# Fitting an antibody Fv to the RNA polymerase omega subunit

The surface covered by the binder lay on the omega subunit of DNA-directed RNA polymerase from Clostridia. It comprised the end of one helix, parts of the long loop that follows, and the start of the next helix, with charged and nonpolar side chains close together.

Target sequence: MRQPSLDILMGKMESKYALVVAAAKRARLLTDGAETLINVTPNEANKPVSIALEEIAAGKINVESPKGGIK

Starting Fv: VH: DVQLQESGPSLVKPSQTLSLTCSVTGDSITSHRWSWIRKFPGNRLEYMGFVSSSGDTIYNPSLKSRISITRDTSKNQYYLDLNSVTTEDTATYYCANAGLDYWGQGTLVTVSA VL: DIVLTQSPATLSVTPGNSVSLSCRASQSIDDFLHWYQQKSHESPRLLIKYTEPYNSGIPSRFSGSGSGTDFTLSINSVETEDFGMYFCQQNYNFIATFGGGTKLEIK

Predicted structure:
């Protein structure tokens, strides 16, 4: 299983909401032809959403957190 | 303004290797992922696999022991090799980009003794 | 594999009438469902991407809907140029799959 741990993902972003939004946006880019930012393996890399999550865990994706009112 | 065009033999004998070329104009093949798709008689479409901008490949598991997708970046071309063909590999073969919004015109390959 | 089942296999329609084509996925694919038109001896043409028209060149009579497992391509007031094959396609996985197609023909 190559799913990044929740702990690593939460270290890269401030909320689960930001994680879901970032992964969904990145998955669409991957399905539309964007290159992966990590190595793809056949058994674990068939799903753009899973790749997006691994890219986030590896720090390859800049993610904005939902704001509390500033910005 | 990306254009793709398939080329290669239209007739291949069983047990031989089917080899096709996709020529890409209007974009560099090192900038995107590039795919092969085939359409069988009876209108069934099958996605065969892709080569990435870095040269890595992912293949449809149904073909992975027989398929190879390679490229020559100096010619802006990528290639399909399908080994050990049978009459069941008779199909129209298309090259396409990763998003499948740009397709070549297709080339019919018949596998017959 | 994610199996896409299209129905009906053939749909006969008089020009001017409206039709709906169905595509059902064997598992949820969110909105990663796309529609293509293919006329004889031509390459597939992308009509609907992520259930929305691909670009402004797609006639407004084509629309897509659905998410999850049930998807529909609607053609309002079919024109003679619309006859041909229609395929749904998913890329929820990197290895895409296609539906078996619906033939739209003149009644």
């Amino acid at each position: 299983m190559r799913q990044p741990s929740l702990d690593i993902l939460m270290g890269k972003m401030e909320s689960k909401y930001a994680l879901v939004v970032a992964a969904a946006k990145r998955a669409r880019l991957l399905t539309d032809g964007a290159e992966t930012l990590i190595n793809v393996t056949p058994n674990e890399a068939n799903k753009p959403v899973s790749i997006a999550l691994e890219e986030i865990a590896a720090g390859k994706i800049n993610v904005e957190s939902p704001k509390g009112g500033i910005k | 303004d990306v254009q793709l065009q398939e080329s290669g033999p239209s007739l291949v004998k069983p047990s031989q290797t089917l080899s096709l070329t996709c020529s890409v104009t209007g974009d560099s093949i090192t900038s995107h992922r590039w795919s092969w798709i085939r359409k069988f008689p009876g209108n069934r479409l099958e996605y065969m696999g892709f080569v990435s901008s870095s040269g890595d490949t992912i293949y449809n598991p149904s073909l992975k022991s027989r398929i190879s997708i390679t490229r020559d970046t100096s010619k802006n071309q990528y290639y399909l090799d399908l080994n050990s063909v049978t009459t069941e590999d008779t199909a129209t073969y298309y090259c396409a980009n990763a998003g499948l919004d740009y397709w070549g015109q297709g080339t019919l390959v018949t596998v017959s003794a | 594999d994610i199996v896409l089942t299209q129905s009906p296999a053939t749909l006969s329609v008089t020009p001017g009438n409206s039709v709906s084509l169905s595509c059902r996925a064997s598992q949820s694919i969110d909105d990663f469902l796309h529609w293509y038109q293919q006329k004889s001896h031509e390459s597939p043409r992308l009509l609907i991407k992520y259930t929305e028209p691909y670009n402004s060149g797609i006639p407004s009579r084509f629309s897509g809907s659905g998410s999850g497992t049930d998807f529909t391509l609607s053609i309002n007031s079919v024109e003679t140029e619309d006859f041909g094959m229609y395929f749904c396609q998913q890329n929820y996985n990197f290895i895409a799959t296609f539906g078996g197609g619906t033939k739209l023909e003149i009644k």

All structures and outcomes described here were predicted by computation, and none was tested experimentally. Binder residues are marked HC for the heavy chain or LC for the light chain, and numbering runs sequentially along each chain. Each mutant was made from and compared with the reference, meaning the best design up to that point. The starting Fv, which could not be placed reliably on the target, was the first reference.

## The binding loops and adjoining framework

The first mutant, HC I58E with LC F32L, was predicted to diminish binding. It added a negative charge to CDR-H2 and removed an aromatic ring from CDR-L1. Neither it nor the reference had a dependable binding position, so contacts could not explain the difference.

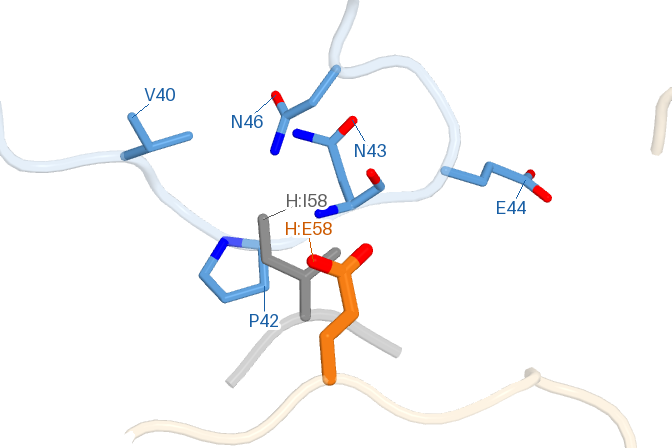
HC I58E is shown with target V40, P42, N43, E44 and N46, with the old side chain gray, the new one orange and target residues blue. Throughout, dashed lines are the polar contacts of just the one model drawn; the description keeps to bonds found in a majority of the models.

Combining HC A98S with LC F32M/Y92F was also expected to diminish binding. CDR-H3 gained a hydroxyl, CDR-L3 lost one, and a flexible chain replaced the ring of LC F32. The placement remained uncertain.

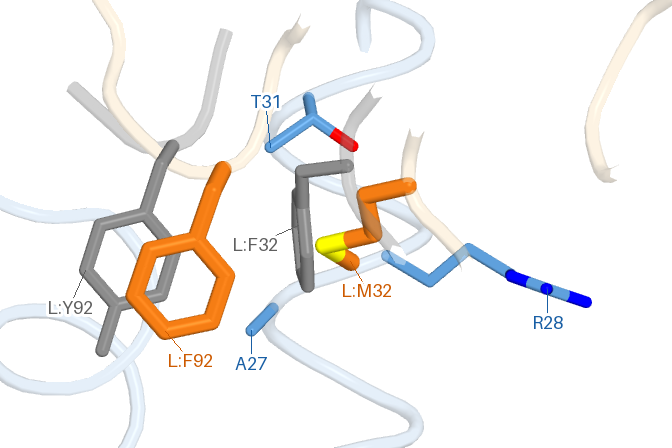
LC F32M/Y92F is shown with target A27, R28 and T31.

HC S52A/I58K with LC F32K diminished predicted binding. This mutant introduced two positive charges and removed a hydroxyl, but yielded no trustworthy complex in which to judge them.

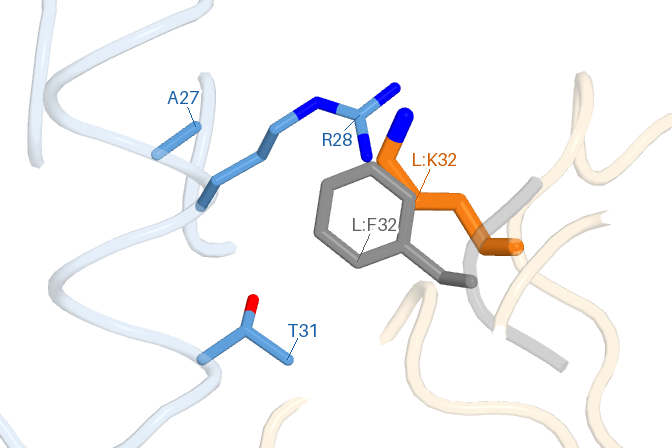
LC F32K appears with target A27, R28 and T31.

The single mutation LC K49S was predicted to diminish binding. Although the Fv still lacked a clear position, the result suggested that the length or charge of this framework lysine was useful.

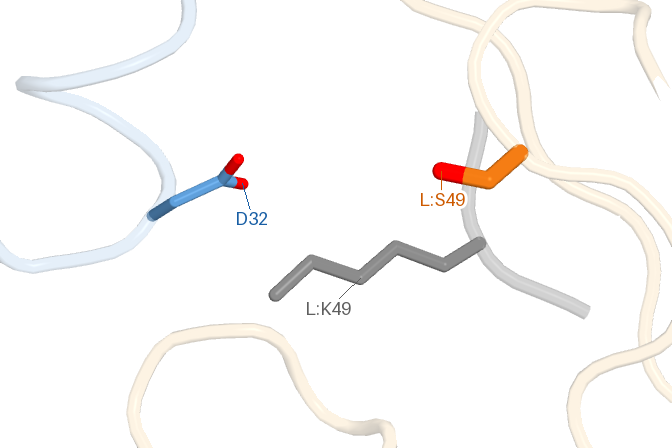
LC K49S is drawn with target D32.

For LC F94K, the prediction was again diminished binding. Exchanging an aromatic ring in CDR-L3 for a charged chain may have removed useful nonpolar surface, though the structure was too uncertain to show it.

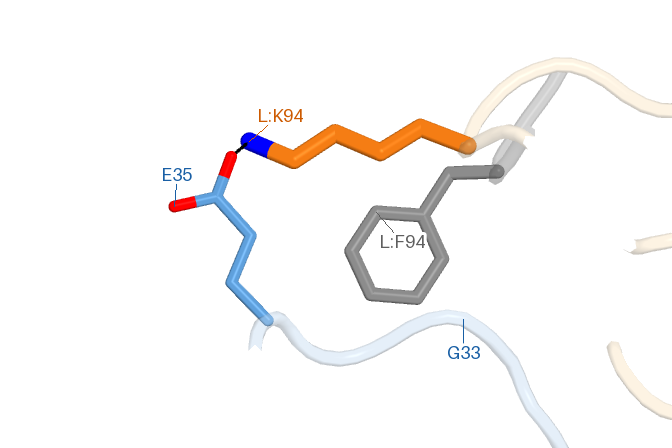
LC F94K is shown with target G33 and E35, with the old binder laid onto the new pose.

HC S52K left predicted binding about the same. A long, positive side chain at this CDR-H2 position did not settle the Fv on the target, and the starting design remained the reference.

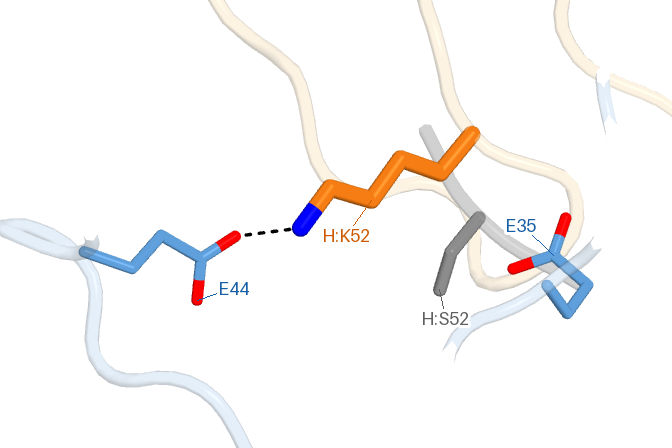
HC S52K appears with target E35 and E44.

## CDR-L3 and the target segment from R28 to E35

LC N93E was predicted to boost binding, and this mutant became the reference. The Fv now took up a well-defined position, with LC E93 just grazing target N46, K47 and P48. A carboxylate near target K47 may have been favorable, but such light contact did not account for the gain.

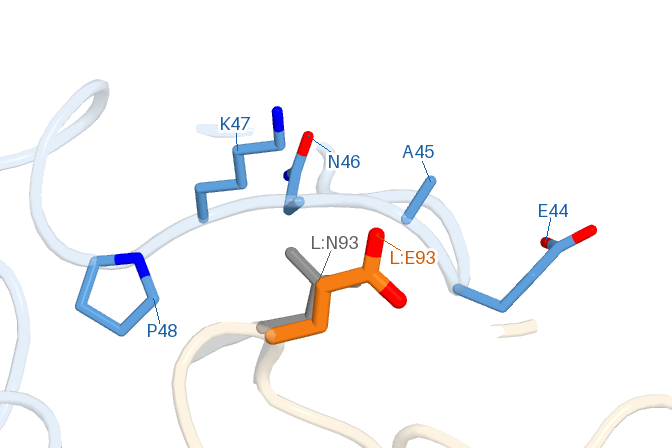
LC N93E is shown with target residues E44 through P48.

HC S53D/A98D was predicted to diminish binding sharply. In the reference, HC S53 lay against target E35 and hydrogen-bonded to it through both backbone and side chain, while HC A98 brushed target T31, D32 and G33. The mutant lost its defined position. Each new aspartate had been introduced near a target carboxylate, making charge repulsion a plausible cause.

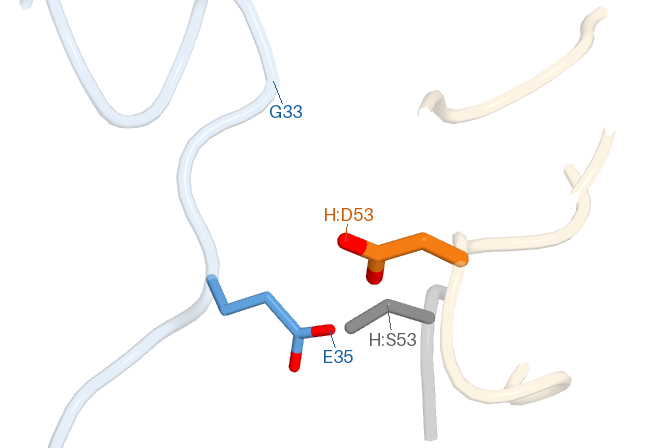
HC S53D is drawn with target G33 and E35.

With HC H32F and LC Q27L/Y50D, predicted binding diminished. HC H32 had only skimmed target G33 and E35, as had LC Q27 at target K47. LC Y50, however, had rested on target R28 and hydrogen-bonded to target T31 and D32. Its replacement seemed the likeliest cause, but the mutations were not separated and the mutant could not be placed reliably.

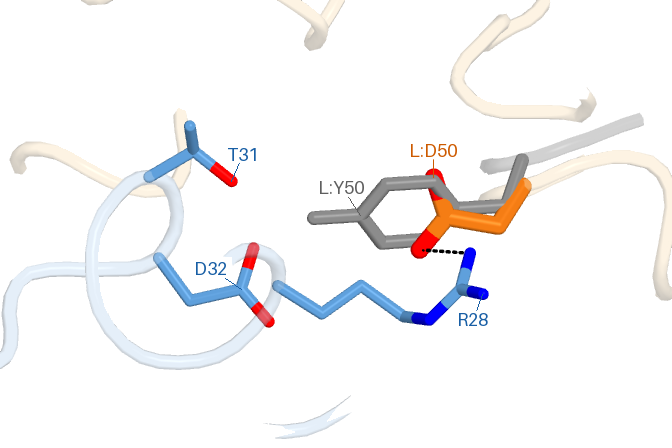
LC Y50D appears with target R28, T31 and D32.

HC R33F with LC Y50L/I95L greatly diminished computed binding. HC R33 had lain against target G33 and hydrogen-bonded to the backbone of target L30 and A34, whereas LC I95 had no lasting contact. Phenylalanine and leucine cannot supply the side-chain hydrogen bonds of HC R33 and LC Y50, which may explain why no dependable complex emerged.

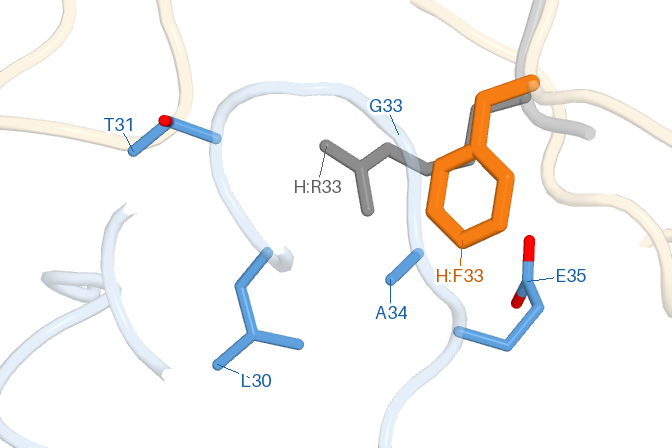
HC R33F is shown with target residues L30 through E35, with the mutant laid onto the earlier design's pose.

## Around target T31 and the neighboring loop

HC I58L with LC N91S was predicted to boost binding, and both mutations were carried forward. HC L58 met target A45 and N46, where the isoleucine had met target P42, and the smaller LC S91 kept its predecessor's contact with target T31. The backbones of LC F94 and LC I95 gained hydrogen bonds to target N46. LC F32 traded target V49 for R28, and LC Y92 left target K47. The gain may therefore have come from a reseating of the Fv.

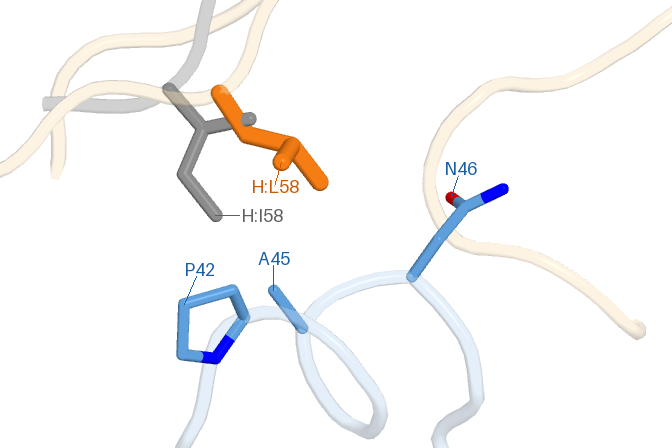
HC I58L is drawn with target P42, A45 and N46.

For LC F32H/Y50T, binding was expected to diminish severely. LC F32 had covered target A27, R28 and T31, while LC Y50 had leaned on target R28 and hydrogen-bonded to target T31. The mutant had no clear placement. Broad aromatic rings can lie along an arginine side chain, and the smaller replacements probably covered this helix less well.

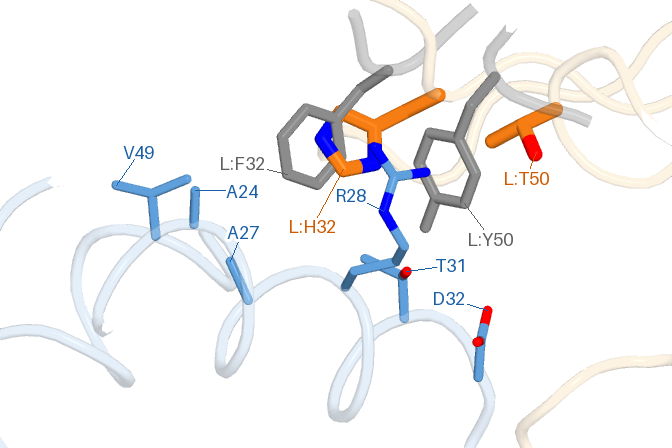
LC F32H/Y50T appears with target A24, A27, R28, T31, D32 and V49.

Pairing HC G99A with LC A96K boosted predicted binding and gave a new reference. HC G99 had scarcely reached target T31 and D32, but the added methyl group let HC A99 rest on target D32. LC A96 had made no steady contact, whereas LC K96 hydrogen-bonded to both the backbone and side chain of target T31. That threonine also gained a bond from the LC S91 backbone and lost one from LC Y50. Carbonyls at the end of a helix often lack partners, so a lysine donor plausibly suited this site, although the alanine may have contributed too.

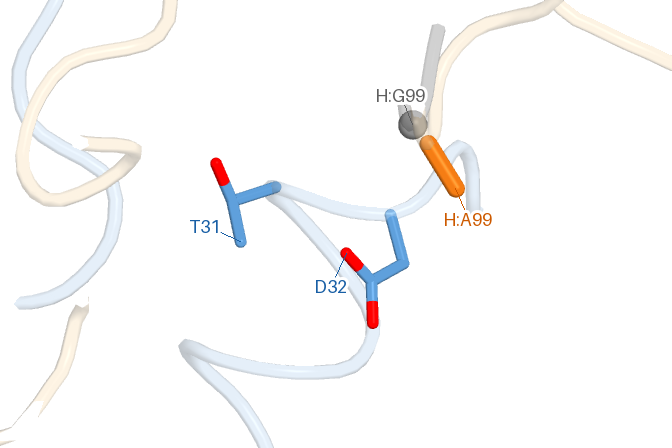
HC G99A is shown with target T31 and D32.

## The target loop from P42 to K47

HC L58Y with LC Y50E/F94Y was predicted to diminish binding greatly. HC Y58 exchanged the leucine's contacts at target A45 and N46 for P42 and N43, and hydrogen-bonded to the backbone of target N43 and E44. LC E50 formed a salt bridge with target R28 but gave up target D32. LC Y94 kept target L30, P48 and I51 and added P42, but lost target T31, A45 and N46.

LC E93 and LC I95 also lost their hydrogen bonds to target N46, the former pairing with target K47 instead. The new salt bridges apparently could not make up for the packing and hydrogen bonds surrendered.

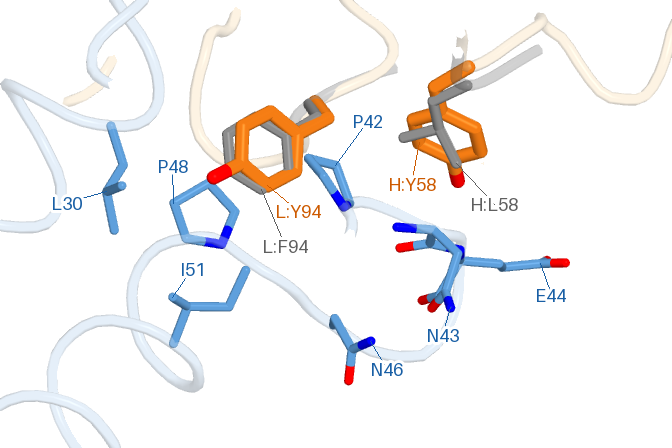
LC F94Y and HC L58Y are drawn with target L30, P42, N43, E44, N46, P48 and I51.

HC F50N/S53R with LC E93N was expected to boost binding, and all three mutations entered the reference. Neither HC F50 nor HC N50 touched the target consistently. HC R53 stayed against target E35, bonding through its backbone where the serine had used its hydroxyl. The restored LC N93 hydrogen-bonded to target K47, whereas the glutamate had bonded to target N46.

Elsewhere, HC R33 exchanged its bonds to the target backbone for a salt bridge with target E35, HC P61 and LC I95 reached target E44, and LC F94 lost backbone bonding to target N46. More positive charge near acidic target residues may have helped. Glutamate at LC position 93, useful earlier, was evidently dispensable in this setting.

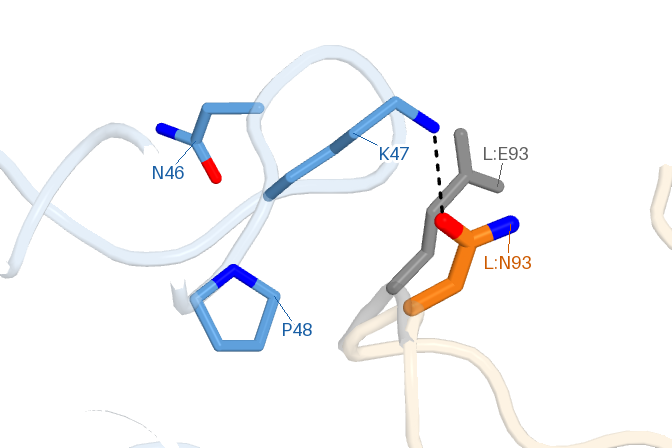
LC E93N appears with target N46, K47 and P48.

LC N93Y/F94Y diminished modelled binding. LC Y93 lay against target N46 and K47 without the asparagine's hydrogen bond. LC Y94 lost target P42 and K47 but gained target A45, and its backbone and that of LC I95 bonded to target N46. HC L58 moved from target N43 to A45, LC Y92 reached target V49, and HC P61 and LC I95 let go of target E44. Bonds to target N46 were thus no guarantee of improvement. Both mutants containing LC Y94 fared worse, hinting that a hydroxyl was unwelcome on this largely nonpolar patch.

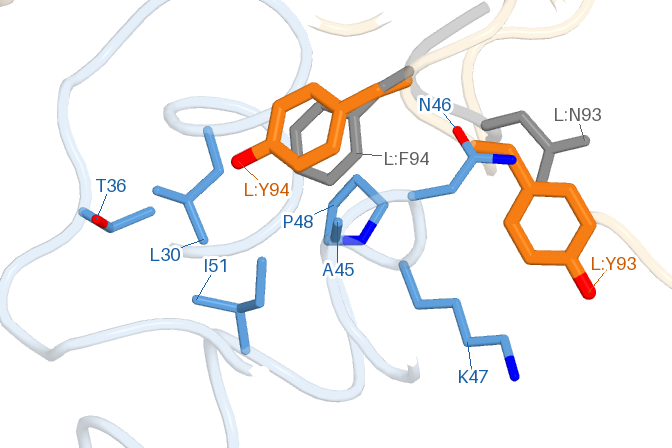
LC N93Y/F94Y is shown with target L30, A45, N46, K47, P48 and I51.

## The helix face at target R28, T31 and D32

Two reversions, HC A99G with LC S91N, were predicted to diminish binding steeply. HC G99 retained only a glancing contact with target D32. LC N91 kept the serine's interactions with target T31 and added a hydrogen bond to target D32, while LC Y50 gained one to the backbone of target R28. The close fit of alanine and serine seemed to be worth more than these extra bonds, though their separate shares were unknown.

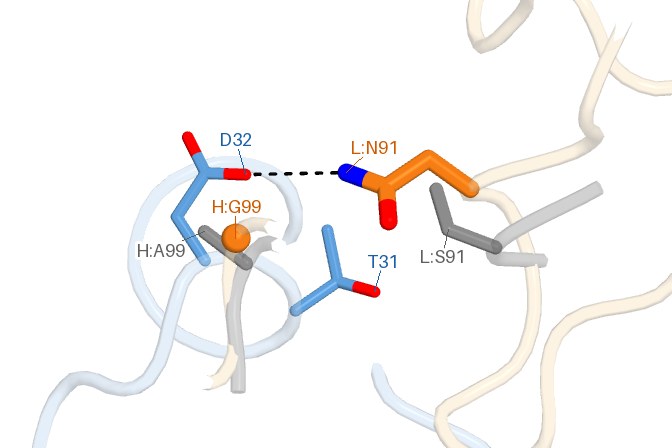
LC S91N and HC A99G are drawn with target T31 and D32.

LC Y50W made little difference to predicted binding and was not retained. Tryptophan lay on target R28, as tyrosine had, and also reached target T31. This suggested that an aromatic face mattered more here than the tyrosine hydroxyl.

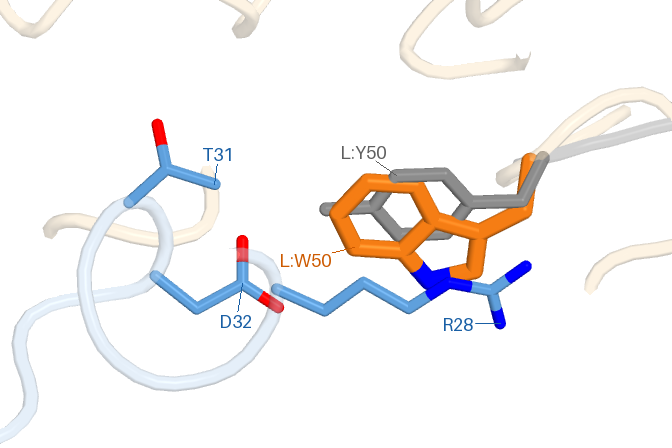
LC Y50W appears with target R28, T31 and D32.

## The whole interface

The best design carried HC F50N/S53R/I58L/G99A and LC N91S/A96K. Together these mutations were predicted to boost binding greatly over the starting Fv, and the interface was modelled with confidence.

Final Fv: VH: DVQLQESGPSLVKPSQTLSLTCSVTGDSITSHRWSWIRKFPGNRLEYMGNVSRSGDTLYNPSLKSRISITRDTSKNQYYLDLNSVTTEDTATYYCANAALDYWGQGTLVTVSA VL: DIVLTQSPATLSVTPGNSVSLSCRASQSIDDFLHWYQQKSHESPRLLIKYTEPYNSGIPSRFSGSGSGTDFTLSINSVETEDFGMYFCQQSYNFIKTFGGGTKLEIK

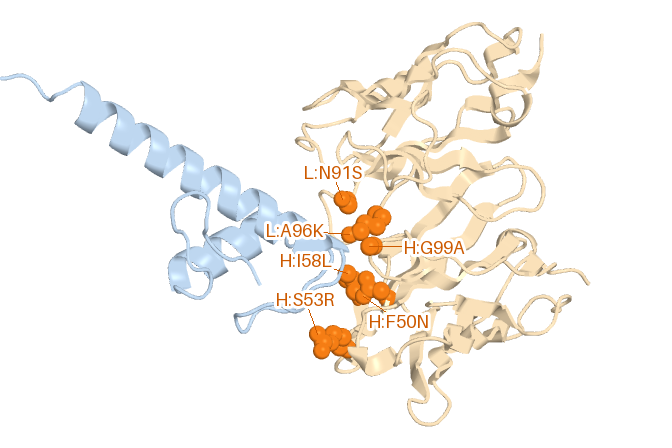
The whole final complex is shown with the target pale blue, the binder pale orange and side chains that differ from the start as orange spheres.

On the target helix, the predictions favored aromatic cover flanked by complementary charges. LC F32 and a tyrosine or tryptophan at LC position 50 lay over target R28, while salt bridges joined LC D31 to target R28 and LC K49 to target D32. At the helix end, they favored a small LC S91 and a long donor, LC K96, at target T31, with the methyl of HC A99 against target D32.

Along the loop, the preferred design placed HC R33 and HC R53 at target E35. It set the nonpolar ring of LC F94 among target L30, P42, P48 and I51, supported by HC L58 at target N43, HC P61 and LC I95 at target E44, and LC Y92 and LC N93 at target K47.

Single mutations argued against serine at LC position 49 and lysine at LC position 94. Less directly, combined mutations argued against aspartates at HC positions 53 and 98, loss of HC R33, smaller or nonaromatic side chains at LC positions 32 and 50, and tyrosine at LC position 94. Overall, the predictions favored preserving close packing over adding polar bonds at its expense.